Scientist: How does the starting minibinder sit on its target, a cupin from Eubacteriales? These are the sequences.

Target: MVLKKENMSTVVRSRLKGGRGDISFLNFADCTGFRNCRLLSEMTLPVGASIGEHTHENESEYYIISEGTGLAVDNGVERIVEKGDLVVTNHGESHKLVNTGDVPLKAIAIIVTYQQ

Starting design: GEEEEEQEELQEFQQEGIIGLYLYLQKNEDDDDDDDDYIQKIVEFMKAFNEAQEEFIKKLKQR

Folding the sequences together gives this model.
């Protein structure tokens, strides 16, 4: 399969989940073609930006940290995250992500659902 | 119930698949490949995973 860059979209979300700043999402594919996946993107959090704490229901979200350093809150437990780390948040669990570093924080974000 | 058990099995299948992707990406962490190949590998993995997941769901519903 060949992915064309012009078929990838970029979306900016301000104050996502009550967080700070503008977070950009580079959508790798149109998820309407995937069953049980509603997000497949690279997120970029500018310095000082954050995704506010939120809960997932009937789905799991995965962050694969690809650049930078941040603070992840995983069910109320704070953890430093850096390139190569994985954050897993399942049904009924909550998470938050903060760029605490001095460069952009990038993460691959994947949401898989139990229902179509 | 039976539906709740199927959802738990699906969640476990999904997590095993995505951890597999994560481990694959960790193996390529030495930075000799750049951005475009990286994204294409992720999407190709997810396409194959989605097909495997559809087959897994069919087997669950046949039981």
């Amino acid at each position: 399969m060949v992915l064309k860059k012009e078929n990838m979209s970029t979306v900016v979300r301000s104050r996502l989940k009550g967080g700070r700043g503008d977070i950009s999402f580079l959508n790798f594919a149109d998820c309407t073609g995937f069953r049980n996946c509603r997000l497949l993107s690279e997120m970029t959090l500018p310095v000082g930006a954050s995704i506010g704490e939120h809960t997932h229901e009937n789905e799991s979200e995965y962050y694969i940290i690809s650049e930078g350093t941040g603070l992840a809150v995983d069910n109320g437990v704070e953890r430093i995250v850096e390139k190569g780390d994985l954050v897993v948040t399942n049904h009924g669990e909550s998470h938050k992500l903060v760029n605490t570093g001095d460069v952009p924080l990038k993460a691959i974000a994947i949401i898989v659902t139990y229902q179509q | 119930g039976e539906e709740e058990e199927e959802q738990e099995e699906l969640q476990e299948f999904q997590q095993e698949g995505i951890i597999g992707l994560y481990l694959y990406l960790q193996k390529n962490e030495d930075d000799d490949d750049d951005d475009d190949d990286y994204i294409q590998k992720i999407v190709e993995f997810m396409k194959a995973f989605n097909e495997a997941q559809e087959e897994f769901i069919k087997k669950l519903k046949q039981r």

Colleague: It lays two helices against the cupin. The first runs from target Y114 past Y62 to G84. The second covers a hydrophobic patch that includes target F28, F34, L40 and I108, then reaches the loop carrying R35. All structures and binding effects here are computed, and none is measured.

Scientist: What does L21D do in the binder's first helix?

Colleague: Predicted affinity falls sharply. Binder L21 only grazes target I110, yet the mutant has no reliable bound model. A plausible reason is the cost of stripping water from a charged aspartate beside a hydrophobic surface.

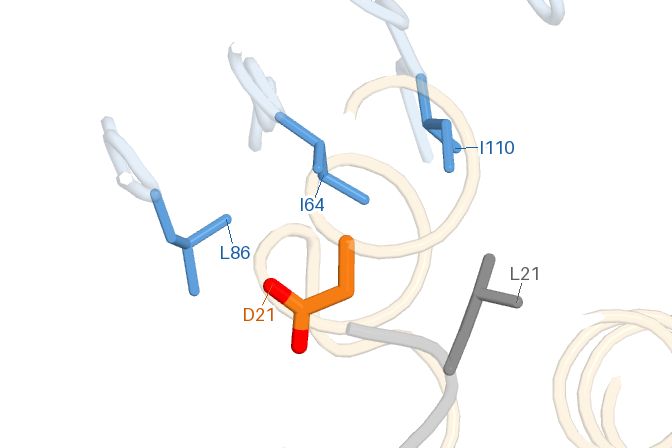
L21D overlaid on the earlier pose near target I64, L86 and I110, with the old side chain gray, the new one orange and target residues blue. The close-ups each come from a single predicted structure, whose polar contacts are dashed; the text goes by what most predictions agree on, which may be fewer bonds.

Scientist: And Q53E, in the second helix?

Colleague: It is predicted to be neutral. Glutamate still rests against target N36 and trades a hydrogen bond to the R35 backbone for one to N36, apparently an even exchange. The starting design remains the running best.

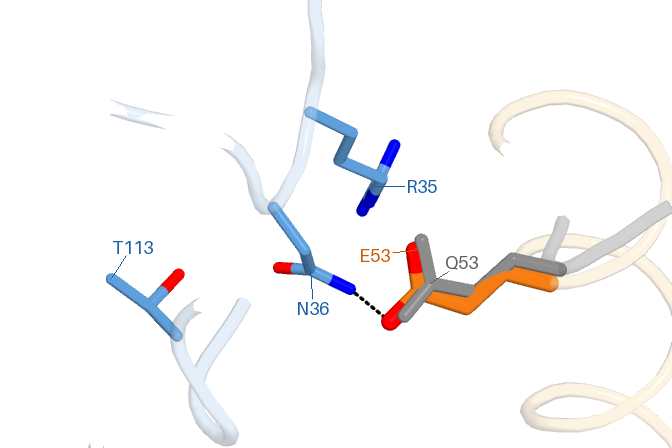
Q53E beside target R35, N36 and T113.

Scientist: What about Q14F, L21K and F49V together?

Colleague: That mutant ranks far lower and cannot be placed with confidence. Binder Q14 originally touches target V112 and hydrogen-bonds to the T113 backbone, while F49 just brushes V112. A charge at binder position 21 is again a suspect, but any of the three could contribute.

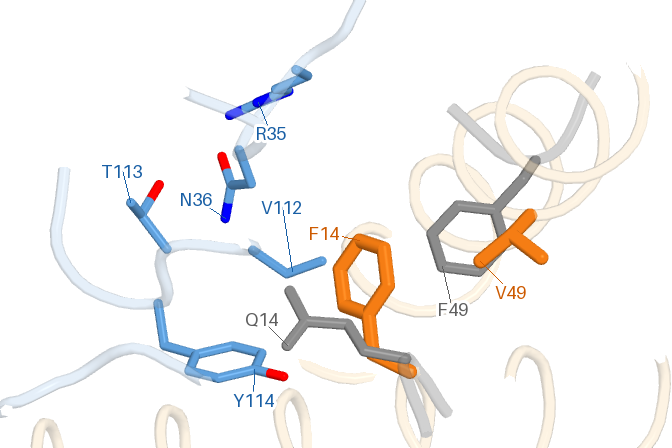
Q14F and F49V with target R35, N36, V112, T113 and Y114.

Scientist: How does the combination Q7F, Q15L, Q26T and N50W fare?

Colleague: Predicted affinity falls. Binder F7 settles against target Y114, and L15 adds contact with target V88. However, T26 hardly reaches target G84, and W50 loses the hydrogen bond to the target's R35 backbone. The added hydrophobic contact apparently fails to offset the costs.

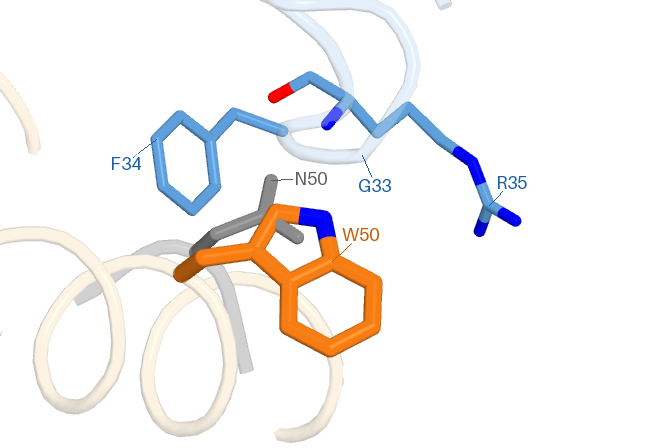
N50W next to target G33, F34 and R35.

Scientist: What happens with N50I alone?

Colleague: Predicted affinity rises, making this the running best. Isoleucine keeps contact with target F34 but gives up R35, and the hydrogen bond from binder Q40 to target M1 also disappears. A compact hydrophobic side chain may suit the F34 ring, though the contacts alone don't explain the gain.

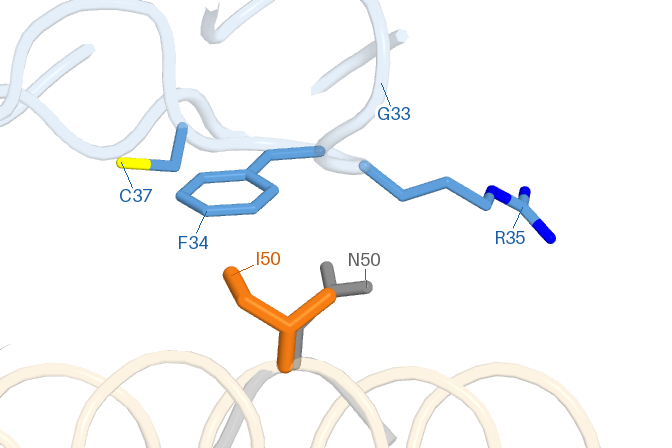
N50I among target G33, F34, R35 and C37.

Scientist: On top of that, what do E2K, Q7R, Q11E and Y24S do?

Colleague: Together they are predicted to be beneficial, and all four carry forward. Binder R7 keeps target Y114 and also reaches H91, while E11 retains glutamine's contacts with target N90 and Y114. Positions 2 and 24 have no lasting target contact before or after. Elsewhere, binder Y38 gains a hydrogen bond to target E42. Arginine's reach may help, but its effect isn't isolated.

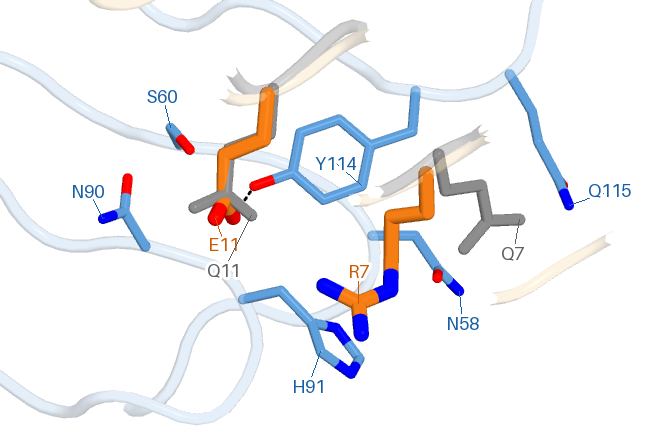
Q11E and Q7R near target N90, H91 and Y114.

Scientist: What about E3L, R7S, I42V and E54Y?

Colleague: Predicted affinity falls steeply, and no dependable pose emerges. In the running best, R7 lies against target H91 and Y114, I42 fits among target F28, L40 and I108, and E54 forms a salt bridge with target R35. E3 has no stable partner. Shortening two contacting side chains while removing that charge may weaken several anchors at once.

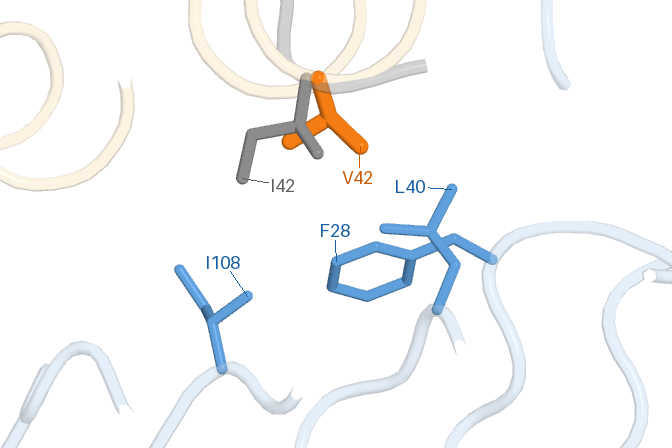
I42V overlaid on the earlier pose, with target F28, L40 and I108.

Scientist: And E11V with Y22R and M46E?

Colleague: The set is predicted to be strongly deleterious, leaving the binding mode uncertain. Binder Y22 normally covers target I64 and L86, and M46 covers target L40 and I110, so both substitutions probably bring charge onto hydrophobic strand residues. Valine also cannot make E11's side-chain hydrogen bond to target Y114.

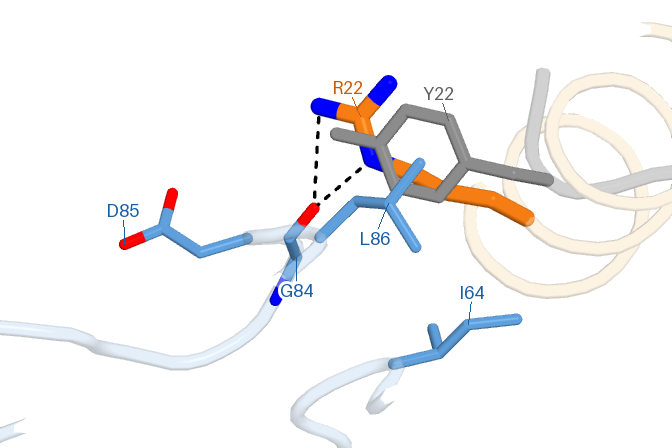
Y22R with target I64, G84, D85 and L86.

Scientist: Where does a mutant with Q14F, D36E, Q40N and E54A rank?

Colleague: It ranks much lower. Binder F14 touches target Y114 but loses the hydrogen bond to the T113 backbone, and A54 loses the salt bridge to target R35. E36 swaps a salt bridge with target K5 for a backbone hydrogen bond, while N40 bonds to target L3 instead of M1. The lost polar links may outweigh the new contacts.

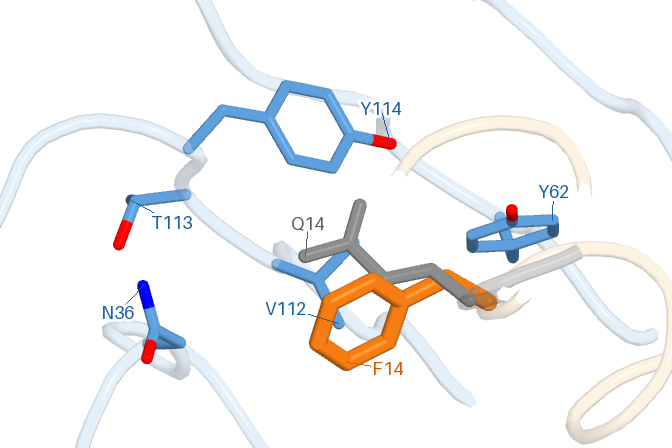
Q14F near target Y62, V112, T113 and Y114.

Scientist: What does E6I do by itself?

Colleague: Predicted affinity falls. Neither side chain at this first-helix position stays in touch with the target, so the contacts don't explain it.

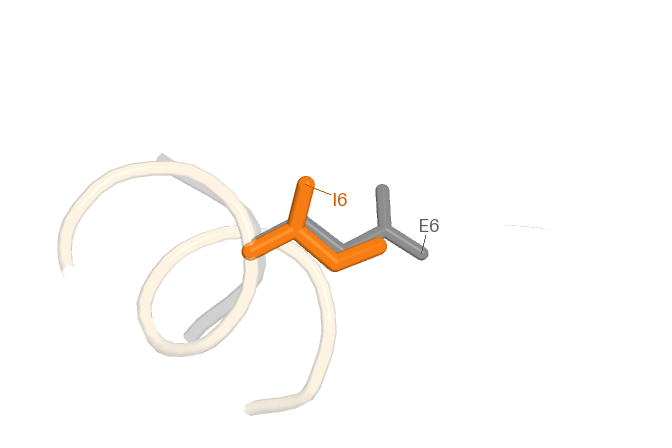
E6I, with no target residue near enough to draw.

Scientist: How about Q40N, I50D and E54Q?

Colleague: This mutant ranks higher and becomes the running best. Binder D50 still touches target F34 and adds both a salt bridge and a backbone hydrogen bond with R35. Q54 gives up its salt bridge but hydrogen-bonds to target N36 and Q116, while binder E51 now pairs with R35. N40 bonds to the target's L3 backbone in place of M1. The richer polar network around R35 is a likely explanation, though the credit belongs to the set.

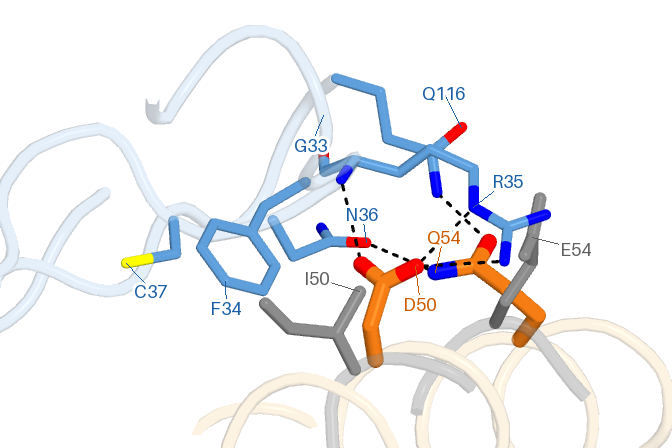
I50D and E54Q with target F34, R35, N36 and Q116.

Scientist: What follows from R7K, L10V, E11V and Y22R?

Colleague: Predicted affinity falls a long way. Binder positions 7 and 10 let go of target Y114, and V11 touches it but loses N90 and H91. R22 keeps the hydrogen bond to the target's G84 backbone without tyrosine's contact with I64 and L86. The first helix seems to loosen at both ends.

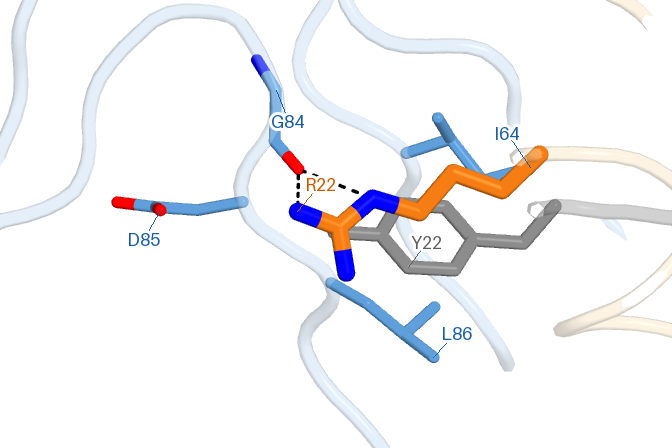
Y22R beside target I64, G84, D85 and L86.

Scientist: And I42T, M46Q and F56L?

Colleague: That mutant ranks far lower, with no trustworthy pose. Binder I42 and M46 together cover target F28, F34, C37, L40, I108 and I110, a surface that polar replacements probably suit poorly. F56 has no persistent target contact, although changing it could affect the binder's fold.

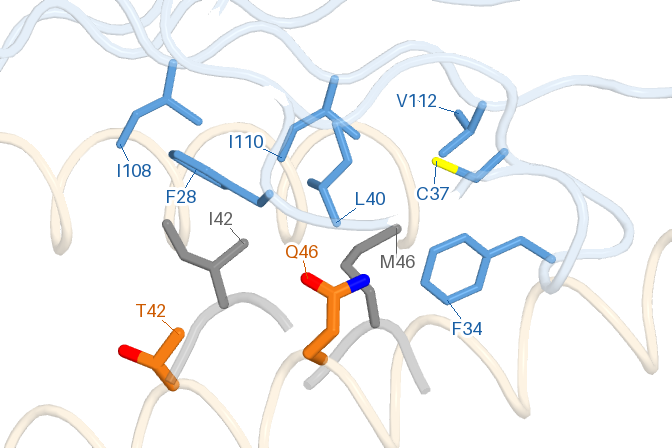
M46Q and I42T overlaid on the earlier pose, with target F28, F34, L40, I108 and I110.

Scientist: What does M46Q do alone?

Colleague: It is predicted to be deleterious, though less so than the triple mutant. Glutamine keeps target F34 and L40 but loses C37 and I110. It is about methionine's size, so polarity is the likelier problem.

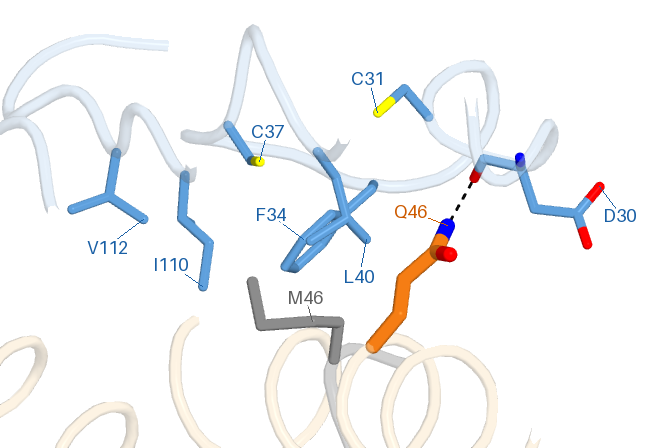
M46Q among target F34, C37, L40 and I110.

Scientist: What about Q26K, M46I, K47I and Q54E?

Colleague: Predicted affinity is essentially unchanged, so the running best stays. Binder I46 loses target I110 but keeps F34, C37 and L40, and I47 leans on F34 too. E54 regains the salt bridge to target R35 but drops Q116, while K26 only skims target G84. Gains and losses may cancel.

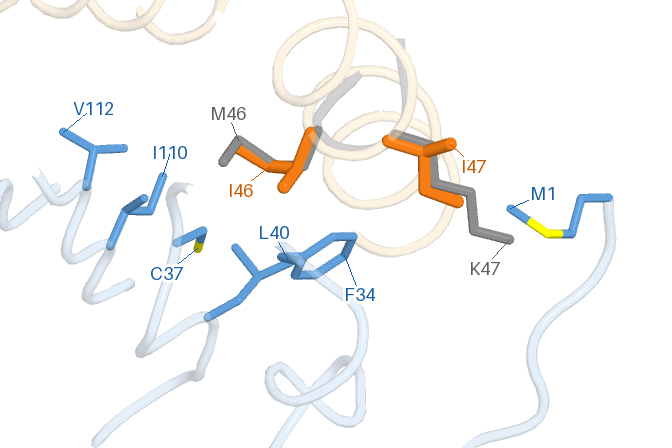
M46I and K47I near target M1, F34, C37, L40 and I110.

Scientist: And E11Q, which restores the starting residue?

Colleague: It ranks about level and isn't kept. Both side chains touch target N90, with glutamine hydrogen-bonding to Y114 where glutamate bonds to the H91 backbone. The negative charge seems dispensable here.

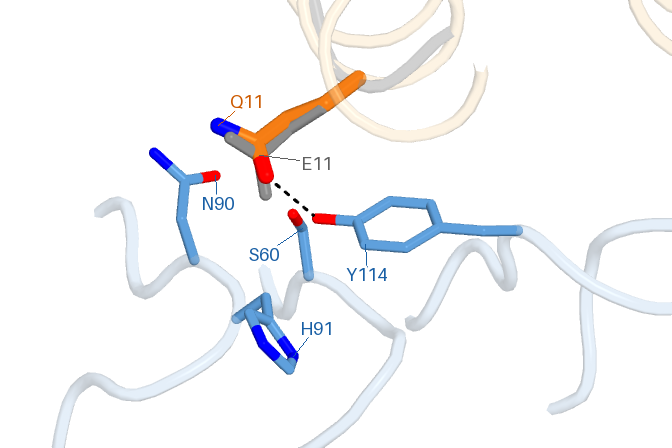
E11Q with target S60, N90, H91 and Y114.

Scientist: What does K47I do on its own?

Colleague: The substitution is predicted to be neutral and isn't carried forward. Lysine only brushes target M1 and F34, whereas isoleucine sits against F34, but that added contact brings no evident advantage.

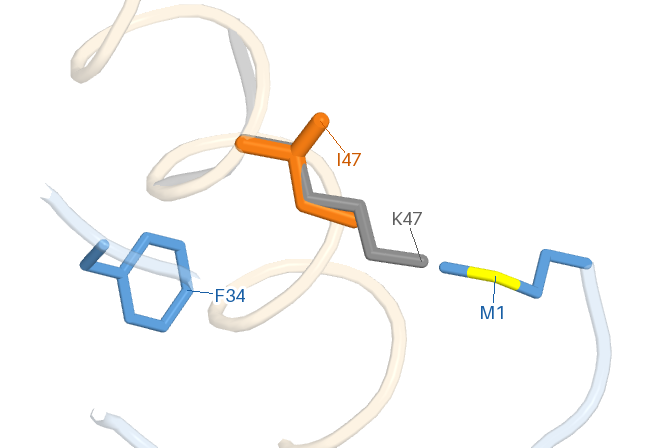
K47I beside target M1 and F34.

Scientist: Which design is best overall?

Colleague: It is the one carrying E2K, Q7R, Q11E, Y24S, Q40N, N50D and E54Q relative to the start. It ranks far higher than the starting design, and its interface is predicted with confidence.

Its sequence is: GKEEEEREELEEFQQEGIIGLYLSLQKNEDDDDDDDDYINKIVEFMKAFDEAQQEFIKKLKQR

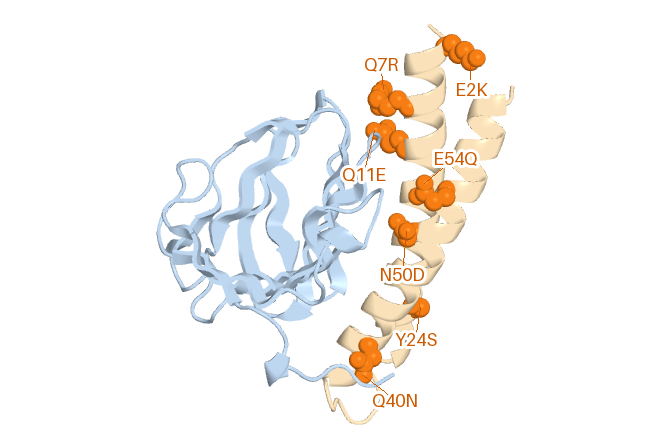
The final complex, with the target pale blue, the binder pale orange and side chains that differ from the start as orange spheres.

Scientist: So what does this target want from a binder?

Colleague: The predictions favor a hydrophobic center with polar anchors around it. Binder I39, I42, V43 and M46 cover the patch around target F28 and L40. Position 46 has the clearest evidence, since glutamine alone ranks lower while isoleucine is tolerated in combination. On the first helix, I18 meets target Y62 and I110, and Y22 offers both a ring for target I64 and L86 and a hydrogen bond to G84.

At the edges, the favored design surrounds target R35 and N36 with D50, E51 and Q54, although isoleucine at 50 also outranks asparagine. Binder R7 and L10 lie against target Y114, Q14 bonds to the target's T113 backbone, and position 11 accepts glutamate or glutamine.

The predictions argue against charge at binder position 21, polarity at 46 and isoleucine at 6. Q14F, Y22R and smaller residues at 42 also look best avoided, though they appear only alongside other substitutions.